Tuning a minibinder against a steroid delta-isomerase

The target is a steroid delta-isomerase from Propionibacteriales, or possibly one domain of it, and the binder is a helical protein of 87 residues.

Target sequence: MPTRDQVEATVRQYVDAVGRQDLDATVALFAELARQEDPVGTPPNVGREAIRAFFTRANGVPFTTTLTGPLLVTGDHAAVHFTIEVDTGRAEPMVVRVIDLIRVDEDGLIADLRAVVDAG

Starting binder: NKVLERAEKIKENLEEMTWEEFRKELDEIVDLAEKLIENVDEDEEEEKEELEEYVGYFFFLYIFSQTGNEEHFKSKFKKIVEDLKDQ

Predicted structure:
Amino acid sequence: MPTRDQVEATVRQYVDAVGRQDLDATVALFAELARQEDPVGTPPNVGREAIRAFFTRANGVPFTTTLTGPLLVTGDHAAVHFTIEVDTGRAEPMVVRVIDLIRVDEDGLIADLRAVVDAG
Amino acid sequence: NKVLERAEKIKENLEEMTWEEFRKELDEIVDLAEKLIENVDEDEEEEKEELEEYVGYFFFLYIFSQTGNEEHFKSKFKKIVEDLKDQ
Repeated sequence: MPTRDQVEATVRQYVDAVGRQDLDATVALFAELARQEDPVGTPPNVGREAIRAFFTRANGVPFTTTLTGPLLVTGDHAAVHFTIEVDTGRAEPMVVRVIDLIRVDEDGLIADLRAVVDAG
Repeated sequence: NKVLERAEKIKENLEEMTWEEFRKELDEIVDLAEKLIENVDEDEEEEKEELEEYVGYFFFLYIFSQTGNEEHFKSKFKKIVEDLKDQ
């Protein structure tokens, strides 16, 4: 069982790495066979290769992340609230509100991520 | 540009497309752009970056279309296509 401090640290590192669009840092936070359902209702990305492909696509355009609510932790699970603001150049920005439900494993890596997303 | 030509064709038919058809076309546009990236010469950095940008825009529209209003995402699609054509 990961500690509360490990869970919180991993989740904060995740949001920070995603916001910096640091592909290697982001993927490194996932367990080797992690499952990412992002957003919920889509086929999950399973394993680091699929997760890397997801973030490679997303990192094609500039965006920023901003924490917008409390980071909640229960056992090995966390819920984190943040917004993504996608810079579309001359178009109006796309603003997405996100809550990620994340499970952290014994090694402090993300084993399961499910994103609830409201894009407008 | 093959990606923008495909996107423009989708835009022209948007009013007659079902939601399912629109989301399928977004997925296919991302796939097209990714295939083109695979064939870009390494010294064609500007072309590669342009295609990666197209992947990003249409991928975000695709994944977030699961969560939102049909008219909202079709409107965003049209605006993005128009803005990309102006570049």

The binder rests mainly on its third helix. Its Phe59 lies against the target's helical Phe54, Arg57 and Ala58, its Phe60 against Ala58, Val61, Phe63 and Val86, and its Phe64 against Met94, Val96, Val117 and Ala119. The following binder loop meets the target's Pro39 and Thr42, while the fourth helix reaches the target's Arg90 and Ala119.

Every structure here, and every gain, loss or tie, is computed rather than measured. Each variant is made from and compared with the parent, the best design so far.

1. Can you tell me whether binding gets worse or better with F59P, I63L and F64W? Much worse, most likely. In the parent, these third-helix positions cover the target's Phe54 and its hydrophobic strand residues. The variant has no reliable modelled placement, so its contacts are unknown. Proline inside a helix removes a backbone hydrogen bond, making it a plausible but unproven culprit.

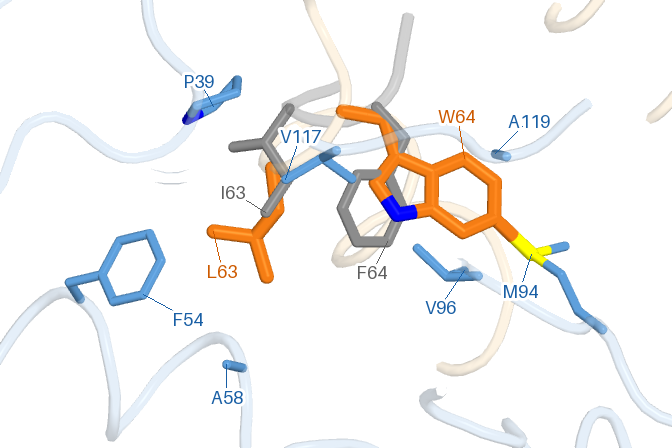
F64W and I63L near the target's Pro39, Phe54, Met94 and Val117, with old side chains gray, new ones orange and target residues blue. The close-ups each come from a single predicted structure, whose polar contacts are dashed; some don't hold up in repeat predictions, and the text doesn't count them.

2. Briefly: E53D with Q66N, and binding? The pair is predicted to impair it. Binder position 53 only grazes the target's Gly60 and Val61 with either acid. In the binder's loop, Gln66 rests on the target's Pro39 and Thr42, whereas the shorter Asn66 just brushes Gly41 and Thr42. Lost reach may matter here, though neither mutation is tested alone.

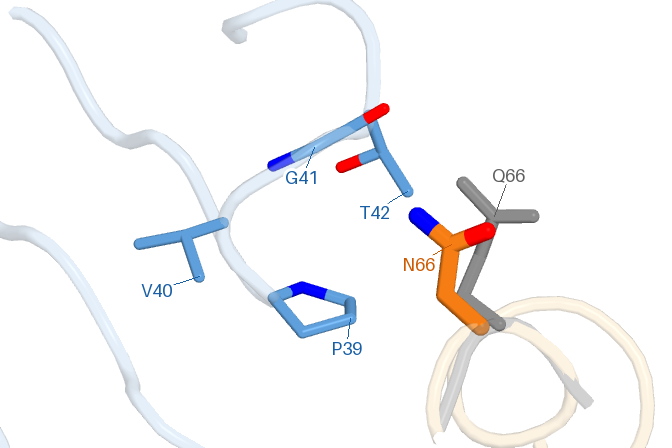
Q66N beside the target loop from Pro39 to Thr42.

3. Is binding preserved in the E52S, Q66R variant? Yes, it is predicted to be essentially preserved, and the parent stays. Binder position 52 hardly meets the target's Gly60 before or after. Arg66 gives up the target's Pro39 and Thr42 but settles against Gly41, so one loop contact may substitute for another.

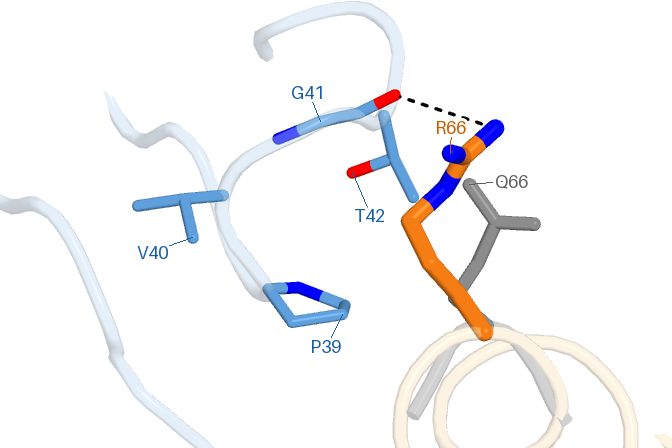
Q66R with the target's Pro39, Val40, Gly41 and Thr42.

4. What do E53H and F59Y do to affinity for the target? They lower it, by prediction. The binder's His53 remains as peripheral as the glutamate it replaces. Tyr59 keeps the target's Phe54 and Arg57 but loses Ala58, which suggests that the added hydroxyl fits this largely nonpolar site poorly.

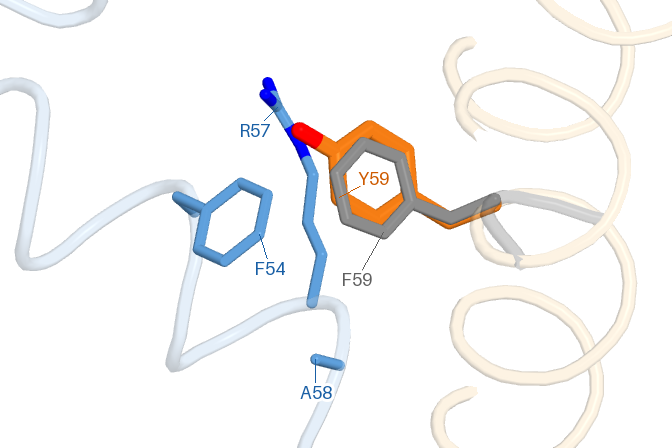
F59Y against the target's Phe54, Arg57 and Ala58.

5. Does binding get worse or better with E34D and Q87M? Worse, most likely. On the binder's second helix, Asp34 retains the salt bridge to the target's Arg57 but loses glutamate's packing against it. Yet the binder's Val30 and Asp31 now engage that arginine, and its terminal Met87 and the backbone of its Asp83 gain contact with the target's Arg90. These contacts do not readily explain the decline.

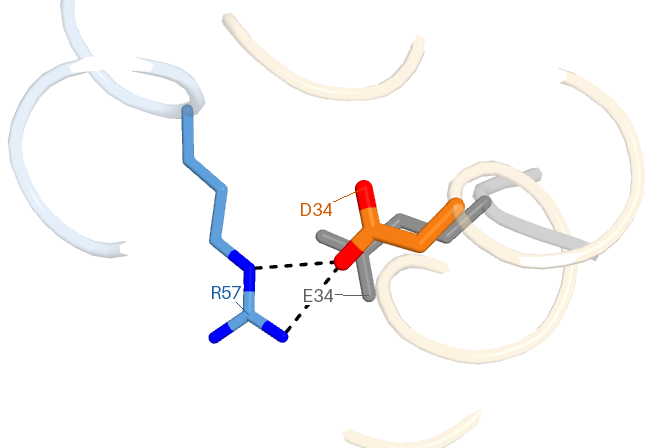
E34D next to the target's Arg57.

6. Briefly: D83Y with D86E, and binding? The pair is predicted to improve it, and this variant becomes the parent. On the binder's fourth helix, Asp83 lies against the target's Arg90, while Tyr83 covers Gly89 as well. The binder's Glu86 forms a salt bridge with Arg90, replacing a backbone hydrogen bond. A broad ring and a longer acid may both suit this target loop.

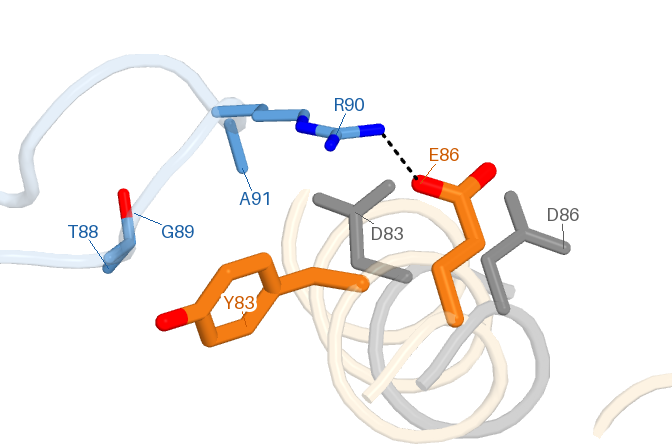
D83Y and D86E at the target loop from Thr88 to Ala91.

7. Is binding preserved with E52Q, F59D and F64V? No, it is predicted to fall sharply. The binder's Gln52 remains marginal. Its Asp59 gains a salt bridge to the target's Arg57 but abandons Phe54 and Ala58, and its smaller Val64 keeps the target's Val96 and Ala119 while losing Val117. The charge pair, and new packing of binder Ile63 on target Pro39, apparently cannot repay the loss of both rings.

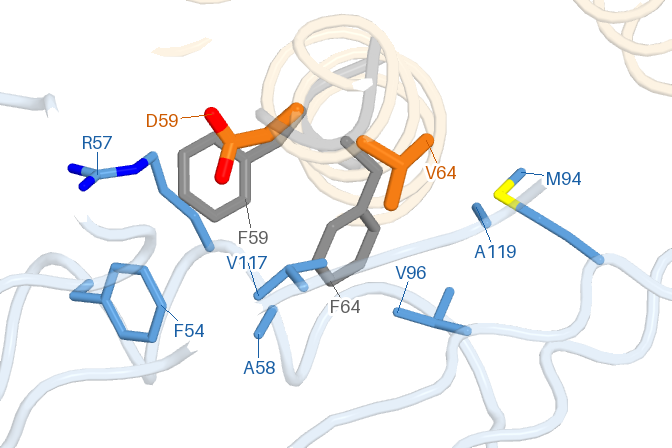
F64V and F59D with the target's Phe54, Arg57, Ala58, Val96, Val117 and Ala119.

8. What do F59V and F60M do to affinity? They lower it greatly, according to the prediction. The parent's neighboring rings span the target from Phe54 to Val86 and Met94, and without them no dependable docked arrangement emerges. Valine is smaller and less comfortable in a helix, and methionine is more flexible, but this pair alone cannot apportion the blame.

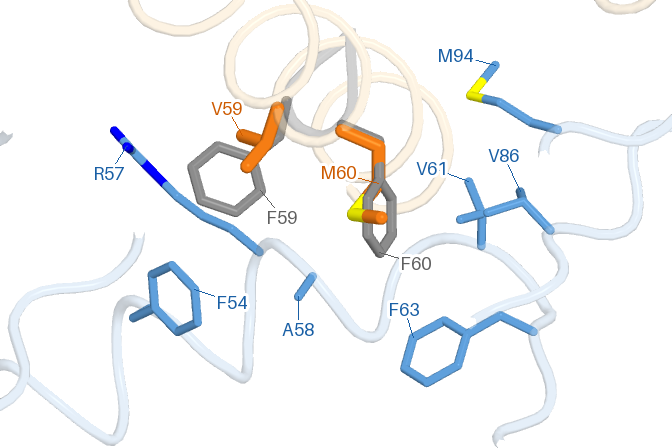
F60M and F59V near the target's Phe54, Ala58, Val61, Phe63 and Val86.

9. Can you tell me whether binding gets worse or better with Q66T and T67L? Worse, most likely. In the binder's loop, Thr66 sits more closely on the target's Thr42 than glutamine does. Leu67, however, loses threonine's contact with the target's Val117 and merely skims Val40. There may be too little room beside Val117 for the larger side chain.

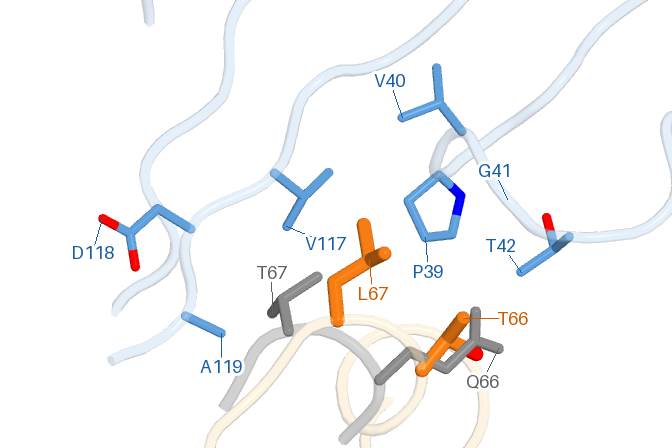
T67L and Q66T with the target's Val40, Thr42, Val117 and Ala119.

10. Briefly: F60M with F73L, and binding? No real effect is predicted, so the parent stays. The binder's Met60 keeps the target's Ala58 and Phe63 but releases Val61, Val86 and Met94, and its Leu73 loses the target's Ala119. New packing by binder Ile63 and Gln66 on target Pro39, and by binder Phe64 on target Met94, may compensate. Since F60M is tolerated here, F59V looks the likelier problem in variant 8.

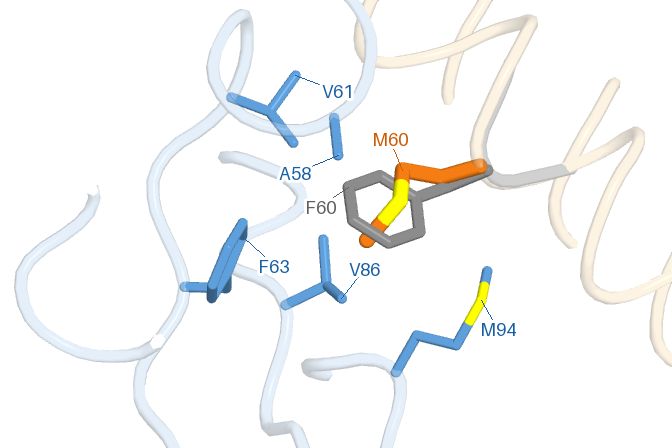
F60M among the target's Ala58, Val61, Phe63, Val86 and Met94.

11. Is binding preserved with E12D, T67A and N69T? It is predicted to be preserved and improved, and all three mutations pass into the new parent. Binder position 12 makes no lasting target contact either way. The binder's Ala67 still touches the target's Val117 and adds a backbone-to-backbone hydrogen bond with Ala119, while its Thr69 makes one with the previously grazed Gly120. Smaller side chains may let the backbones draw together, although binder Phe64 loses target Ala119.

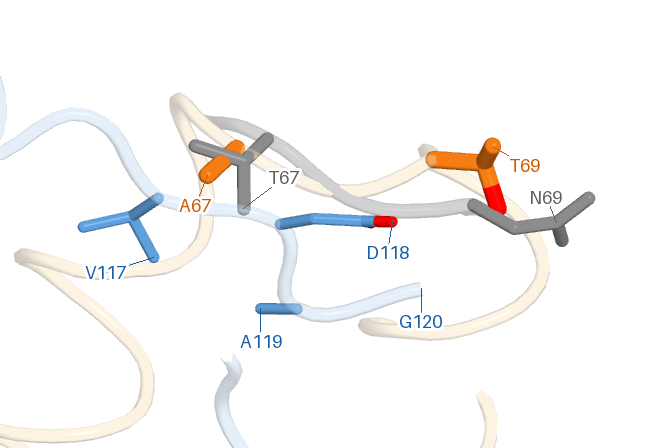
T67A and N69T along the target's Val117 to Gly120.

12. What do I63K and G68M do to affinity? They are expected to lower it. The binder's Lys63 keeps isoleucine's contact with the target's Pro39 and adds Phe54, and its Met68 reaches the target's Met94 and Ala119, where glycine only brushes Gly120. Meanwhile, binder Phe73 loses target Ala119 and binder Tyr83 loses target Thr88. Replacing a flexible loop glycine may shift the fourth helix.

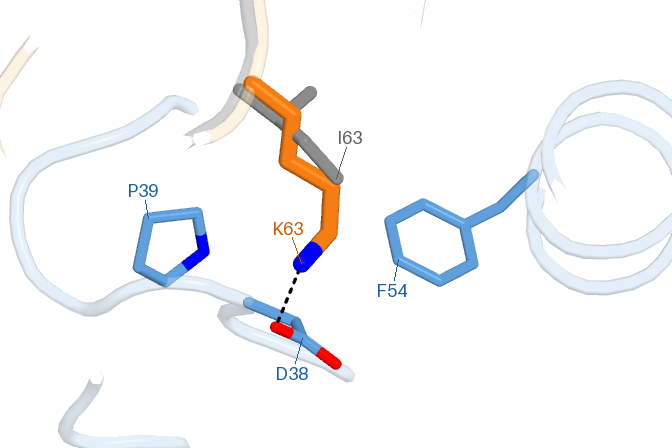
I63K near the target's Asp38, Pro39 and Phe54.

13. Does binding get worse or better with E53Q, V55W and F59D? Much worse, most likely. The binder's Gln53 loses its faint contact, and its Trp55 lies on the target's Arg57 as valine does. Asp59 again trades nonpolar packing for a salt bridge to that arginine, while binder Glu34 loses its own bridge. Binder Tyr57 leaves target Thr88, and binder Phe60 moves from target Ala58 toward Met94 and Val96, suggesting that the helix has slipped.

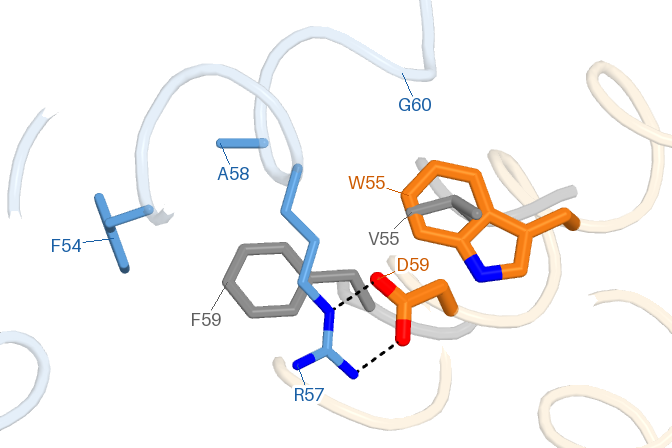
F59D and V55W beside the target's Phe54, Arg57, Ala58 and Gly60.

14. Briefly: I63K with F64L, and binding? The pair is predicted to impair it. The binder's Lys63 stays on the target's Pro39 and adds hydrogen bonds to Thr42 and the Asp38 backbone. Its Leu64 keeps the target's Val96 and gains Ala119, but loses Met94 and Val117. As with valine, a smaller side chain may cover these strands too thinly.

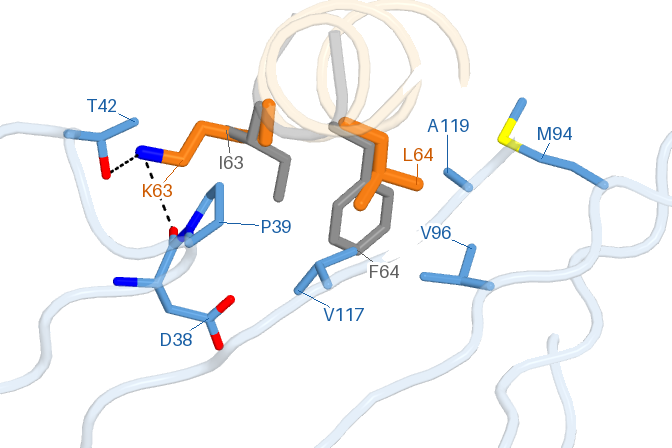
F64L and I63K with the target's Asp38, Pro39, Thr42, Met94, Val96 and Val117.

15. Is binding preserved with E52D and K76R? Yes, essentially, by prediction, and neither mutation is kept. The binder's Asp52 stays at the fringe, by the target's Gly60. On the fourth helix, Lys76 hydrogen-bonds to the backbone of the target's Pro93, whereas Arg76 bonds to that of Glu92 and leans on Met94. Either long, positive side chain seems able to serve.

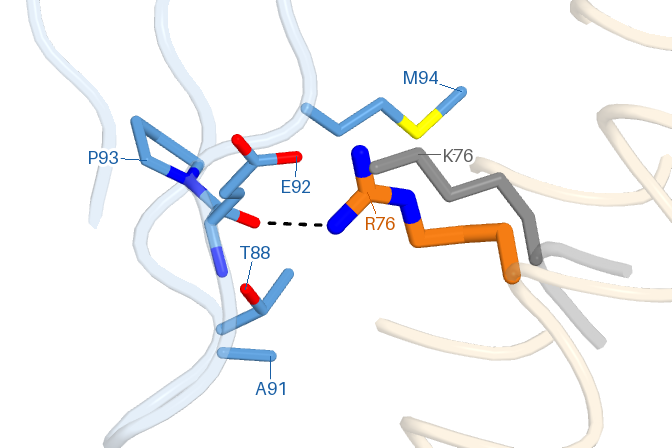
K76R near the target's Glu92, Pro93 and Met94.

16. What do I63K and Q66N do to affinity? They raise it in the prediction, and both are kept. The binder's Lys63 retains the target's Pro39, adds Phe54 and hydrogen-bonds to Thr42. Its Asn66 bonds to the target's Val40 backbone, where glutamine only skims Thr42. Binder Tyr57 also gains target Val86 and Asp87, and binder Phe60 gains target Met94. Both mutations appear earlier in losing variants, so their value probably depends on their partners and the surrounding loop.

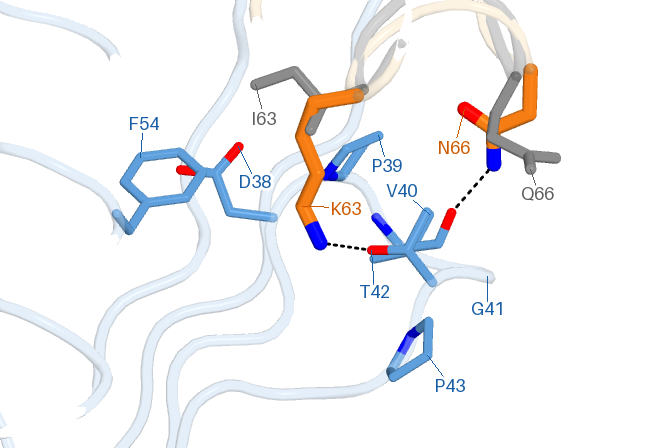
I63K and Q66N with the target's Asp38 to Pro43 loop and Phe54.

Variant 16 is the best design overall, with a confidently modelled interface and much better predicted binding than the start. It carries E12D, I63K, Q66N, T67A, N69T, D83Y and D86E.

Final binder: NKVLERAEKIKDNLEEMTWEEFRKELDEIVDLAEKLIENVDEDEEEEKEELEEYVGYFFFLYKFSNAGTEEHFKSKFKKIVEYLKEQ

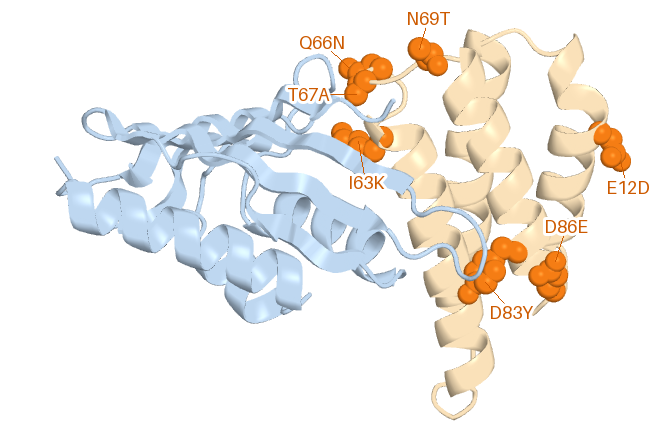
The final complex, with the target pale blue, the binder pale orange and the side chains that differ from the start as orange spheres.

The predictions favor a hydrophobic center on the binder's third helix: phenylalanine at 59 for the target's Phe54, Arg57 and Ala58, phenylalanine at 64 for Val117, and a large nonpolar residue at 60 for Ala58 and Phe63, where methionine can be tolerated. Binder Tyr57 and Glu34 flank this center, meeting the target's Val86 to Thr88 and its Arg57, respectively.

Around it, they favor binder Lys63 together with Asn66 for the target's Pro39 to Thr42 loop, and compact Ala67 and Thr69 for backbone pairing with the target's Ala119 and Gly120. The fourth helix suits a positive residue at 76 and tyrosine at 83, facing the target's Thr88 to Pro93 loop. Glu86 arrives with that tyrosine, but its salt bridge is absent from the final model.

The predictions argue against replacing binder Phe59, even to gain a salt bridge, against shrinking Phe64, and against bulky residues at 67 or 68. Since every variant combines mutations, these preferences are inferences about combinations rather than verdicts on single residues.